User: The target is a bacterial DUF721 domain-containing protein: MQPLRQGDILKRLRHAGIAGPVQASLVLDAFRLYVRSEFPEVTADECEPLFVRGTVLVVRSTNPALMQRLRDQEADITDYINRACGGQVERLQFRAN

The starting design is an 81-residue minibinder: HFFFDREEFRRLLEEARRIYGNNKFFRVFEEIYRLFKKQTHENGGYSEEEIEQILRFLFLILRYFFRHFPDERLREFFEDQ

The two are predicted to dock like this:
């Protein structure tokens, strides 16, 4: 029997009737945890993941220095998220609002 | 770098079980966790890295439950404060 992976776990939860976009919610939380660990002085108001569209995670931020640091770490961030959630996030996109 | 604390996860799960033991969705989560634990002992099962990946995923799922069924006794496990 093959060991459970993230996709198998999500399938079982969906079969049990757990509603909503569980995967997308977990992707956002994984991003929050990454930022919290790597940028502990950053508040939620300065940087907040908004939603996933296809392979793009959209992030609200108005801090140019933070945005540049996140862009520089994009590969590390997407690798972390995808390992944590079994997702396919490939890029970050930033918006002011 | 991120470190996942398995002992803290066990404490979280014990407390969540006390709070959500009658919740239908949490019971499904518990069935998944029991199967995962069984598979960690099987030949050809998980590497240590894979175990941590699945535990992190299960933690995120519990955080999702907390968002929908909040309880003050669990707040410390999910918020950095």
């Amino acid at each position: 029997m093959q060991p459970l992976r993230q996709g198998d776990i999500l399938k079982r939860l969906r079969h049990a009737g757990i509603a909503g976009p569980v995967q997308a919610s977990l992707v956002l939380d994984a991003f929050r945890l990454y930022v919290r660990s790597e940028f502990p002085e950053v508040t939620a108001d300065e940087c907040e993941p908004l939603f996933v569209r296809g392979t793009v995670l959209v992030v609200r931020s108005t801090n140019p220095a933070l945005m540049q640091r996140l862009r520089d770490q994009e590969a590390d961030i997407t690798d972390y998220i995808n390992r944590a959630c079994g997702g396919q996030v490939e890029r970050l996109q930033f918006r002011a609002n | 770098h991120f470190f996942f604390d398995r002992e803290e996860f066990r404490r979280l799960l014990e407390e969540a079980r006390r709070i959500y033991g009658n919740n239908k969705f949490f019971r499904v989560f518990e069935e998944i966790y029991r199967l995962f634990k069984k598979q960690t002992h099987e030949n050809g099962g998980y590497s240590e890295e894979e175990i941590e990946q699945i535990l992190r995923f299960l933690f995120l799922i519990l955080r999702y439950f907390f968002r929908h069924f909040p309880d003050e006794r669990l707040r410390e496990f999910f918020e950095d404060q």

How does it sit?

Model: Mainly through its second and third helices. Binder Ile32, Phe57 and Ile61 cover a hydrophobic patch around target Ile9 and Leu13. Binder Gln39 and Tyr46 hydrogen-bond to the backbone of the target's N-terminal loop, while Arg63 and Arg67 pair with target Asp29. All structures and binding outcomes here are computed, not measured.

User: H1S with F2L: good idea or bad idea for binding?

Model: Good idea; predicted affinity rises, and this mutant becomes the parent. Binder Leu2 gives up phenylalanine's contact with target Leu33, keeps Tyr34 and Tyr80, and adds packing and a backbone hydrogen bond to Ser37. Position 1 only grazes Ser37 either way, so Leu2 seems the likelier contributor.

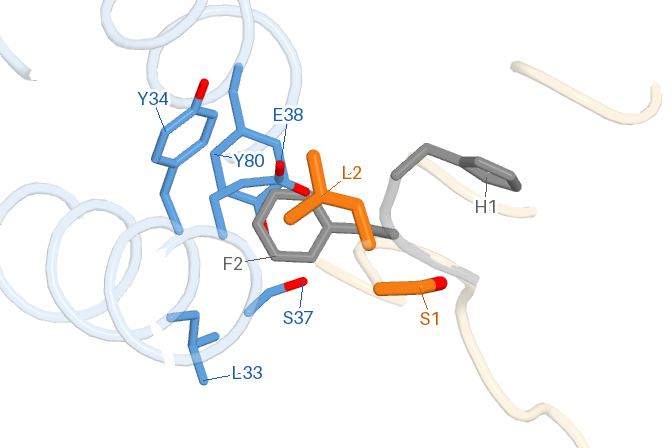
H1S and F2L near target Leu33, Tyr34, Ser37 and Tyr80, with old side chains gray, new ones orange and target residues blue. Dashes in these pictures mark polar contacts in a single prediction; the description keeps to bonds found in a majority of the models.

User: What does Y64R do to affinity?

Model: It sharply reduces predicted affinity. Binder Tyr64 packs against target Val22 and Ser25 and hydrogen-bonds to the Ala19 backbone. Arginine keeps only Ser25, and contacts elsewhere loosen. A flexible, charged chain probably cannot replace the ring's fit.

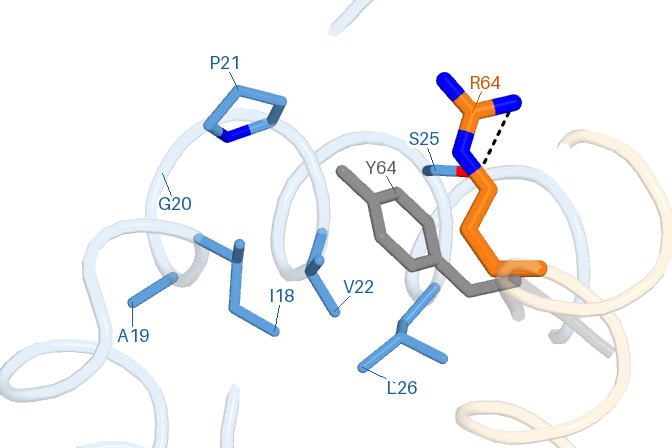
Y64R beside target Ala19, Val22 and Ser25.

User: Would V28A be an upgrade?

Model: Yes, a predicted upgrade, and it is kept. Binder Val28 rests against target Ala16, which alanine hardly reaches. Less contact doesn't explain a gain, though alanine's preference for helices may help.

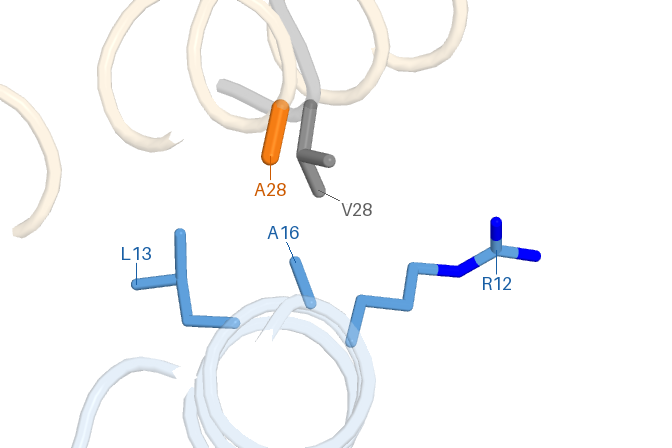
V28A near target Arg12, Leu13 and Ala16.

User: Do L2W, Y46F and F59I weaken the interaction?

Model: Yes, greatly, in the model. Binder Trp2 loses leucine's hold on target Tyr34, Ser37 and Tyr80, Phe46 loses tyrosine's hydrogen bond to the Leu4 backbone, and Ile59 drops a faint contact with Leu33. Their separate costs are unknown.

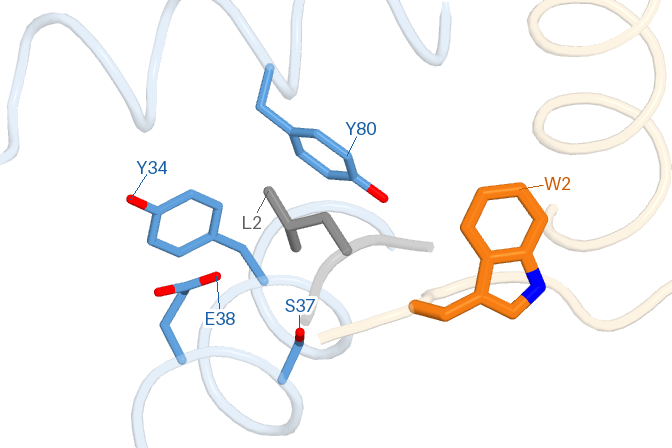
L2W near target Tyr34, Ser37 and Tyr80.

User: Is H68Q a good idea?

Model: Neither good nor bad; predicted binding holds steady and the parent stays. Neither side chain has a lasting target contact, and a new hydrogen bond from binder Arg56 to target Tyr80 brings no clear benefit.

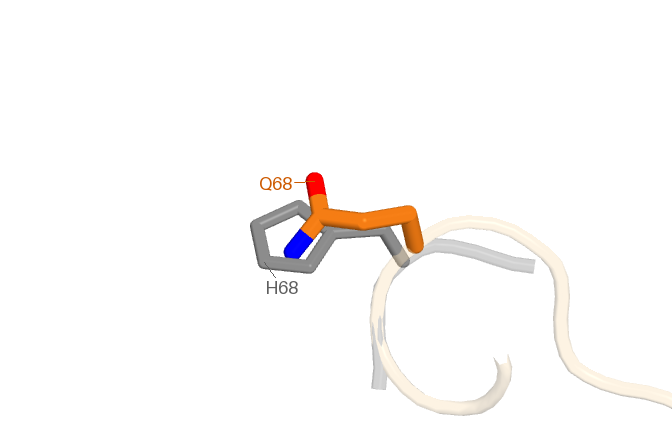
H68Q, with no target residue close enough to draw.

User: What do K24E and I32L do to affinity?

Model: They reduce it steeply in the prediction. Binder position 24 stays clear of the target, and Leu32 meets target Ile9, Arg12 and Leu13 just as isoleucine does. The contacts leave the drop unexplained.

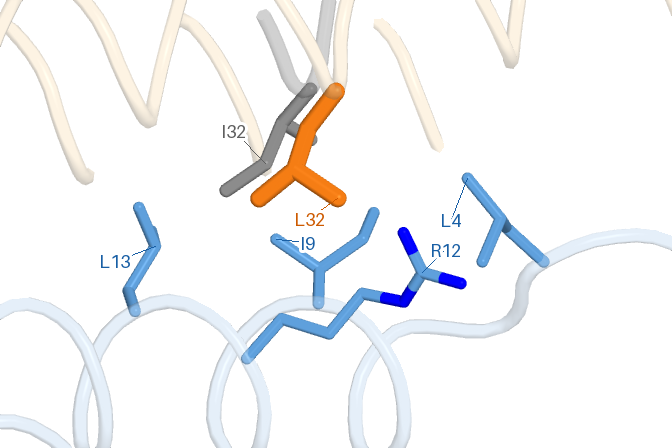
I32L among target Leu4, Ile9, Arg12 and Leu13.

User: Suppose someone swaps in F57I and I61Y. An upgrade?

Model: No, a major predicted downgrade, with no reliable bound arrangement. In the parent, binder Phe57 nestles among target Gln6, Ile9, Leu10, Leu26 and Cys85, and Ile61 meets Leu13. Isoleucine may underfill the first site, and tyrosine may crowd the second.

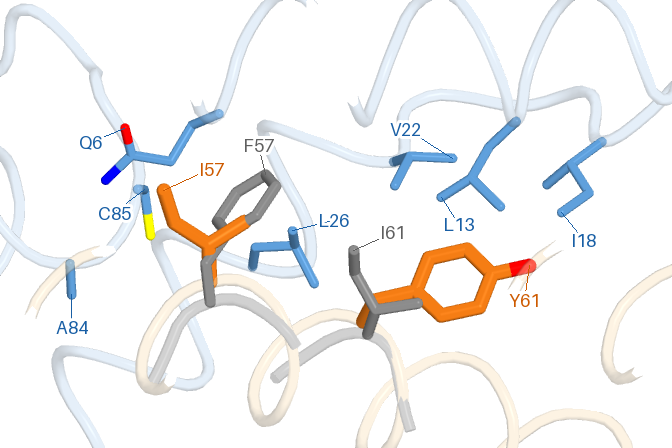
F57I and I61Y, overlaid on the parent's pose, near target Gln6, Leu13, Leu26 and Cys85.

User: Do F29W, F59H and F65Y weaken the interaction?

Model: Yes, so much that the model cannot place the binder with confidence. In the parent, binder Phe29 and Phe59 only brush target Leu13 and Leu33, and Phe65 has no steady contact. Added bulk or polarity might disturb the binder's own packing.

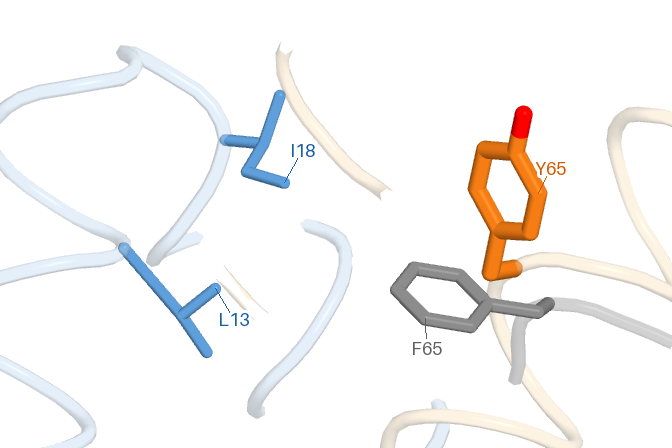
F65Y near target Leu13 and Ile18.

User: L60V with F65Y: good or bad?

Model: Bad; predicted binding drops a long way. Binder Leu60 packs against target Leu26 and Asp29, whereas the shorter valine just skims Leu26, and Tyr65 scarcely reaches Val22. Some contacts form elsewhere, but binder Leu2 loses its packing, suggesting a shifted fit.

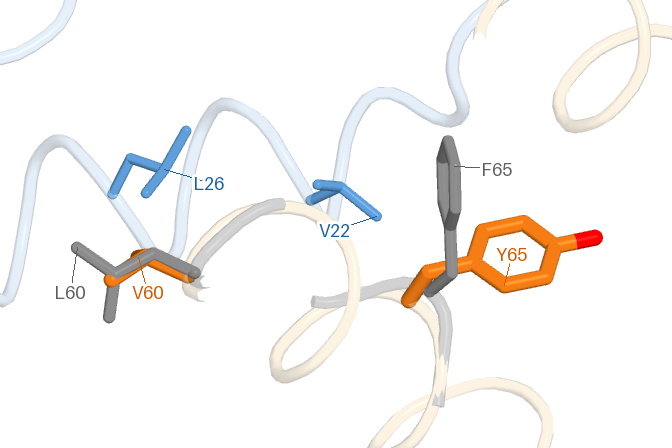
L60V and F65Y near target Val22 and Leu26, with the parent overlaid on the new pose.

User: How do L35Y and I61M affect affinity?

Model: Predicted affinity falls heavily, and no trustworthy pose emerges. The parent's Leu35 lies against target Met1 and Leu4, and its Ile61 against Leu13. A larger ring or a longer, floppier chain could spoil that fit.

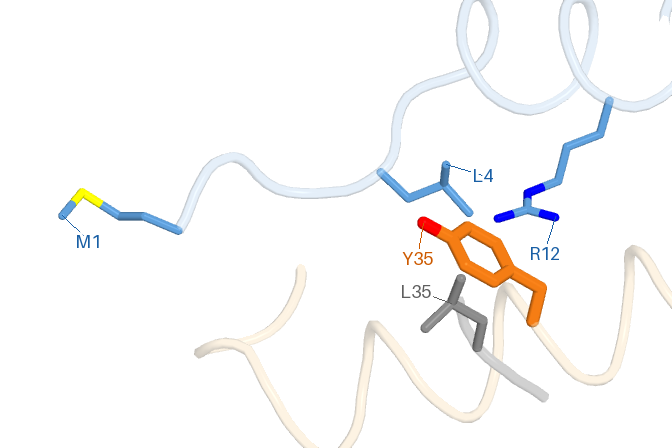
L35Y near target Met1, Leu4 and Arg12.

User: Would F25Q, L60F and I61V be an upgrade?

Model: No, a severe predicted downgrade, again without a dependable pose. Binder Phe25 covers target Gly17 and Ile18 in the parent, Leu60 meets Leu26 and Asp29, and Ile61 meets Leu13. Three hydrophobic residues change in polarity or size at once, so none can be singled out.

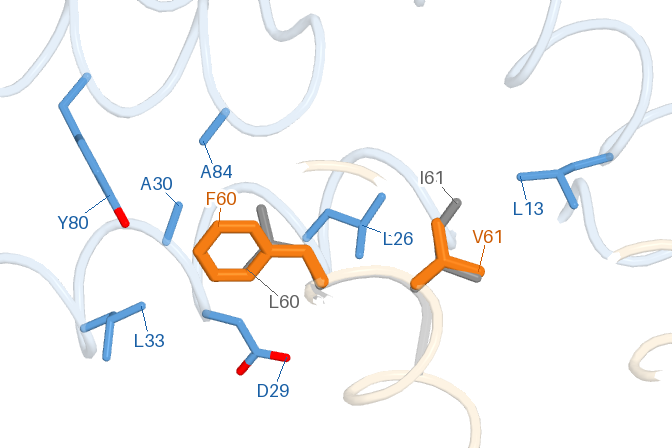
L60F and I61V near target Leu13, Leu26 and Asp29.

User: Do L35E and R56F weaken the interaction?

Model: No, the modelled interaction tightens, and this becomes the parent. Binder Glu35 lets go of target Met1, keeps Leu4 and forms a salt bridge with Arg12. Where Arg56 only grazes target Tyr80, Phe56 packs against Leu33, Tyr80 and Ala84. Binder Phe3 gains contacts as Leu2 sheds some. Charge pairing and hydrophobic burial could both contribute.

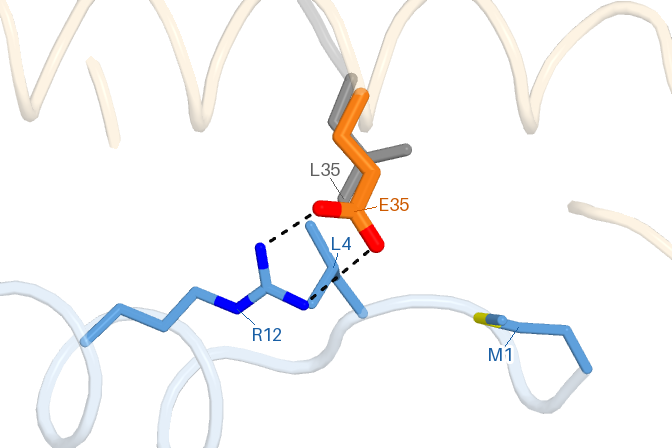
L35E near target Met1, Leu4 and Arg12.

User: Y46A with Y64L: good idea or bad?

Model: Bad; predicted binding plunges. Binder Ala46 loses tyrosine's contacts with target Pro3 and Leu4. Leu64 retains Val22 and Leu26 but not Ser25. Both tyrosines' hydrogen bonds to the target backbone disappear, which gains elsewhere apparently cannot offset.

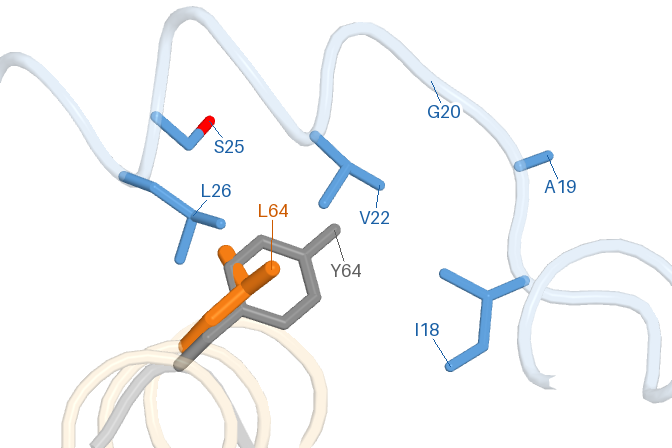
Y64L near target Ala19, Val22, Ser25 and Leu26.

User: What do I19R, F25I and T40A do to affinity?

Model: They raise predicted affinity, and all three carry forward. Binder Ile25 covers target Gly17 and Ile18 as phenylalanine does, while positions 19 and 40 make no steady contact. Elsewhere, binder Glu8 pairs with target Arg36 and Phe59 settles against Leu33, though Gln39 loses its bond to the Gln2 backbone. The benefit may be indirect.

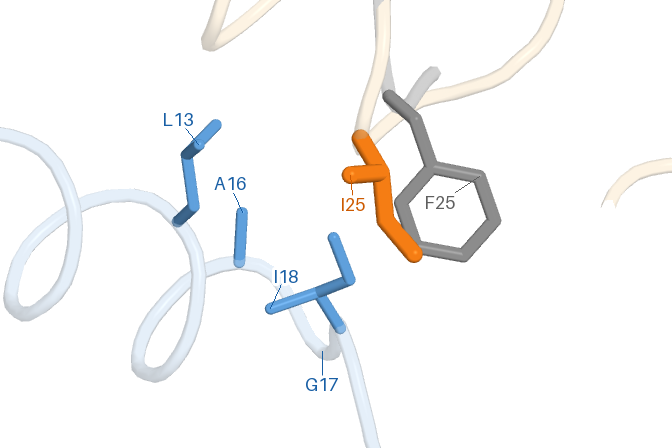
F25I beside target Ala16, Gly17 and Ile18.

User: Would G45L and Q53R be an upgrade?

Model: More of a wash in the prediction, so the parent stays. Binder position 53 trades a hydrogen bond to target Arg5 for packing against Arg83, and Leu45, like glycine, only skims the target's N-terminal loop.

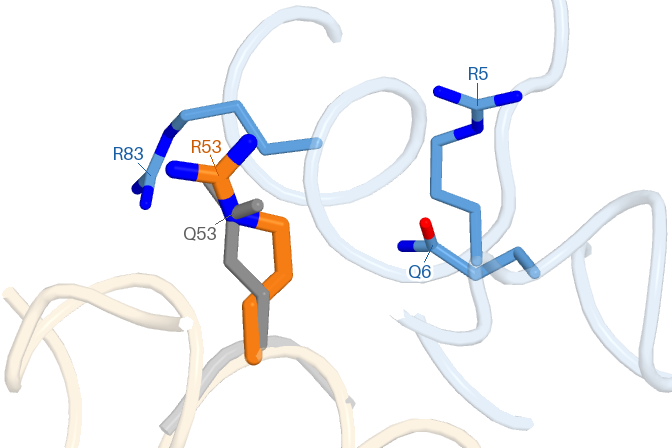
Q53R near target Arg5, Gln6 and Arg83.

User: Do I32L and F57L weaken the interaction?

Model: Yes, the predicted interaction weakens. Binder Leu32 keeps its neighbors and adds target Leu4, but Leu57 no longer reaches Leu10 or Leu26, plausibly underfilling the pocket. Binder Gln53 also loses its bond to target Arg5.

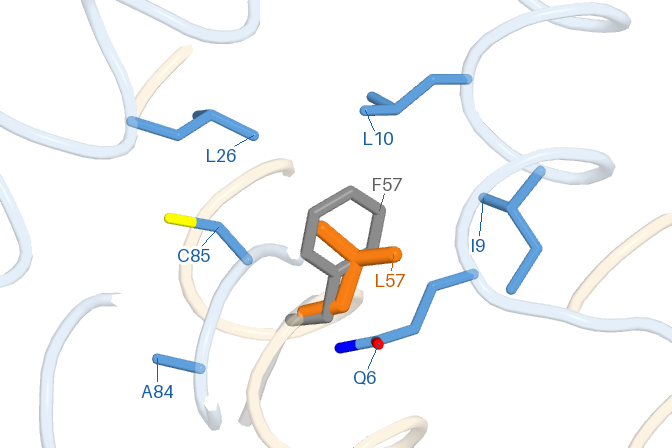
F57L among target Gln6, Ile9, Leu10, Leu26 and Cys85.

User: G45L, F57V and L58W: good idea or bad?

Model: Bad; predicted binding collapses, leaving no credible pose. Valine is much smaller than the pocket-filling binder Phe57, and tryptophan may crowd the spot where Leu58 meets target Ile9. G45L also appears in a neutral mutant, making it a weaker suspect.

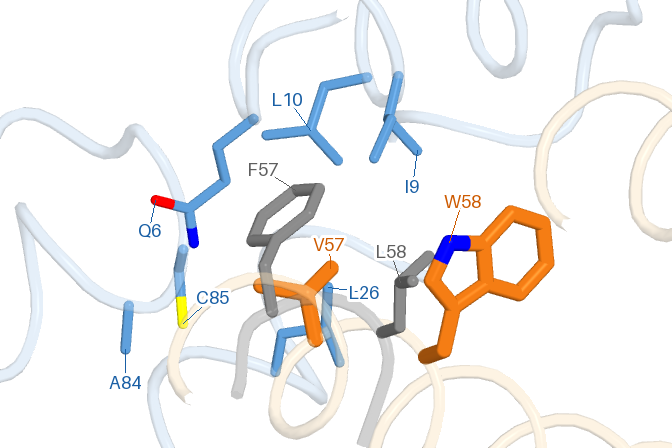
F57V and L58W near target Ile9, Leu10, Leu26 and Cys85.

User: What does K24E alone do to affinity?

Model: It leaves predicted affinity about the same, and is not kept. In this parent, binder Lys24 rests on target Ala16, which glutamate only brushes. That points toward I32L in the earlier drop with K24E, although the parents differ.

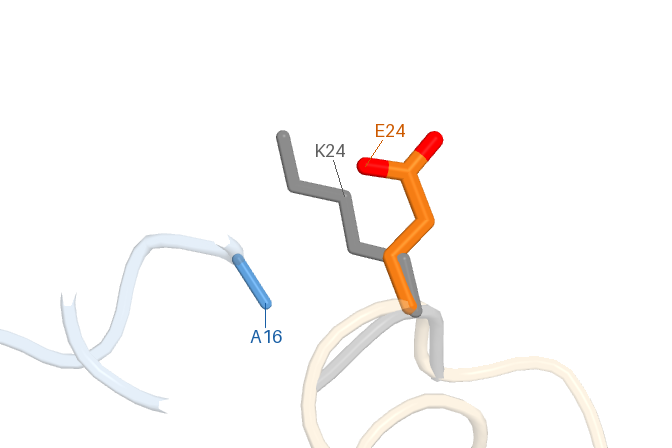
K24E beside target Ala16.

User: Which design comes out best?

Model: The one carrying H1S, F2L, I19R, F25I, V28A, L35E, T40A and R56F, predicted to bind far better than the start, with a confidently modelled interface: SLFFDREEFRRLLEEARRRYGNNKIFRAFEEIYREFKKQAHENGGYSEEEIEQILFFLFLILRYFFRHFPDERLREFFEDQ

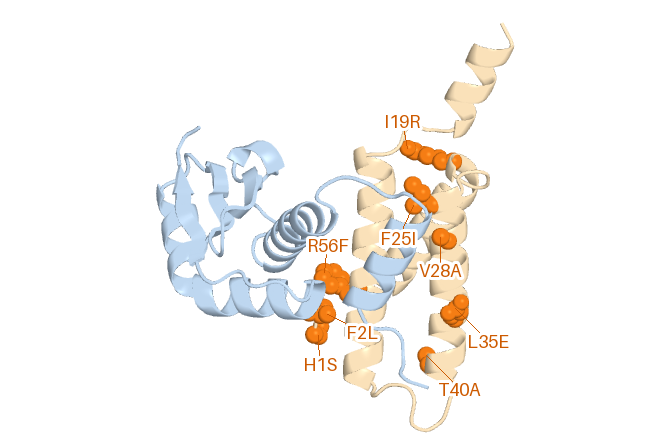
The final complex, with the target pale blue, the binder pale orange and side chains that differ from the start as orange spheres.

User: So what does this target want?

Model: The predictions favor a closely fitted hydrophobic center: binder Phe57 in the pocket lined by target Ile9, Leu10, Leu26 and Cys85, Ile32 and Ile61 against Leu13, and Leu60 against Leu26. They also favor Tyr46 and Tyr64, which combine ring packing with hydrogen bonds to the target backbone.

Around that center, the favored design places binder Phe56 on target Leu33, Tyr80 and Ala84, Leu2 on Tyr80, Ile25 on Ile18, and a small alanine at 28. Its charges are complementary: binder Glu8, Glu35 and Glu50 face target Arg36, Arg12 and Arg5, while Arg63 and Arg67 face Asp29.

The predictions argue against shrinking binder Phe57, replacing either of those tyrosines, or reshaping positions 32, 60 and 61. Of these, only Tyr64 is changed on its own, so the other cautions rest on combined mutations.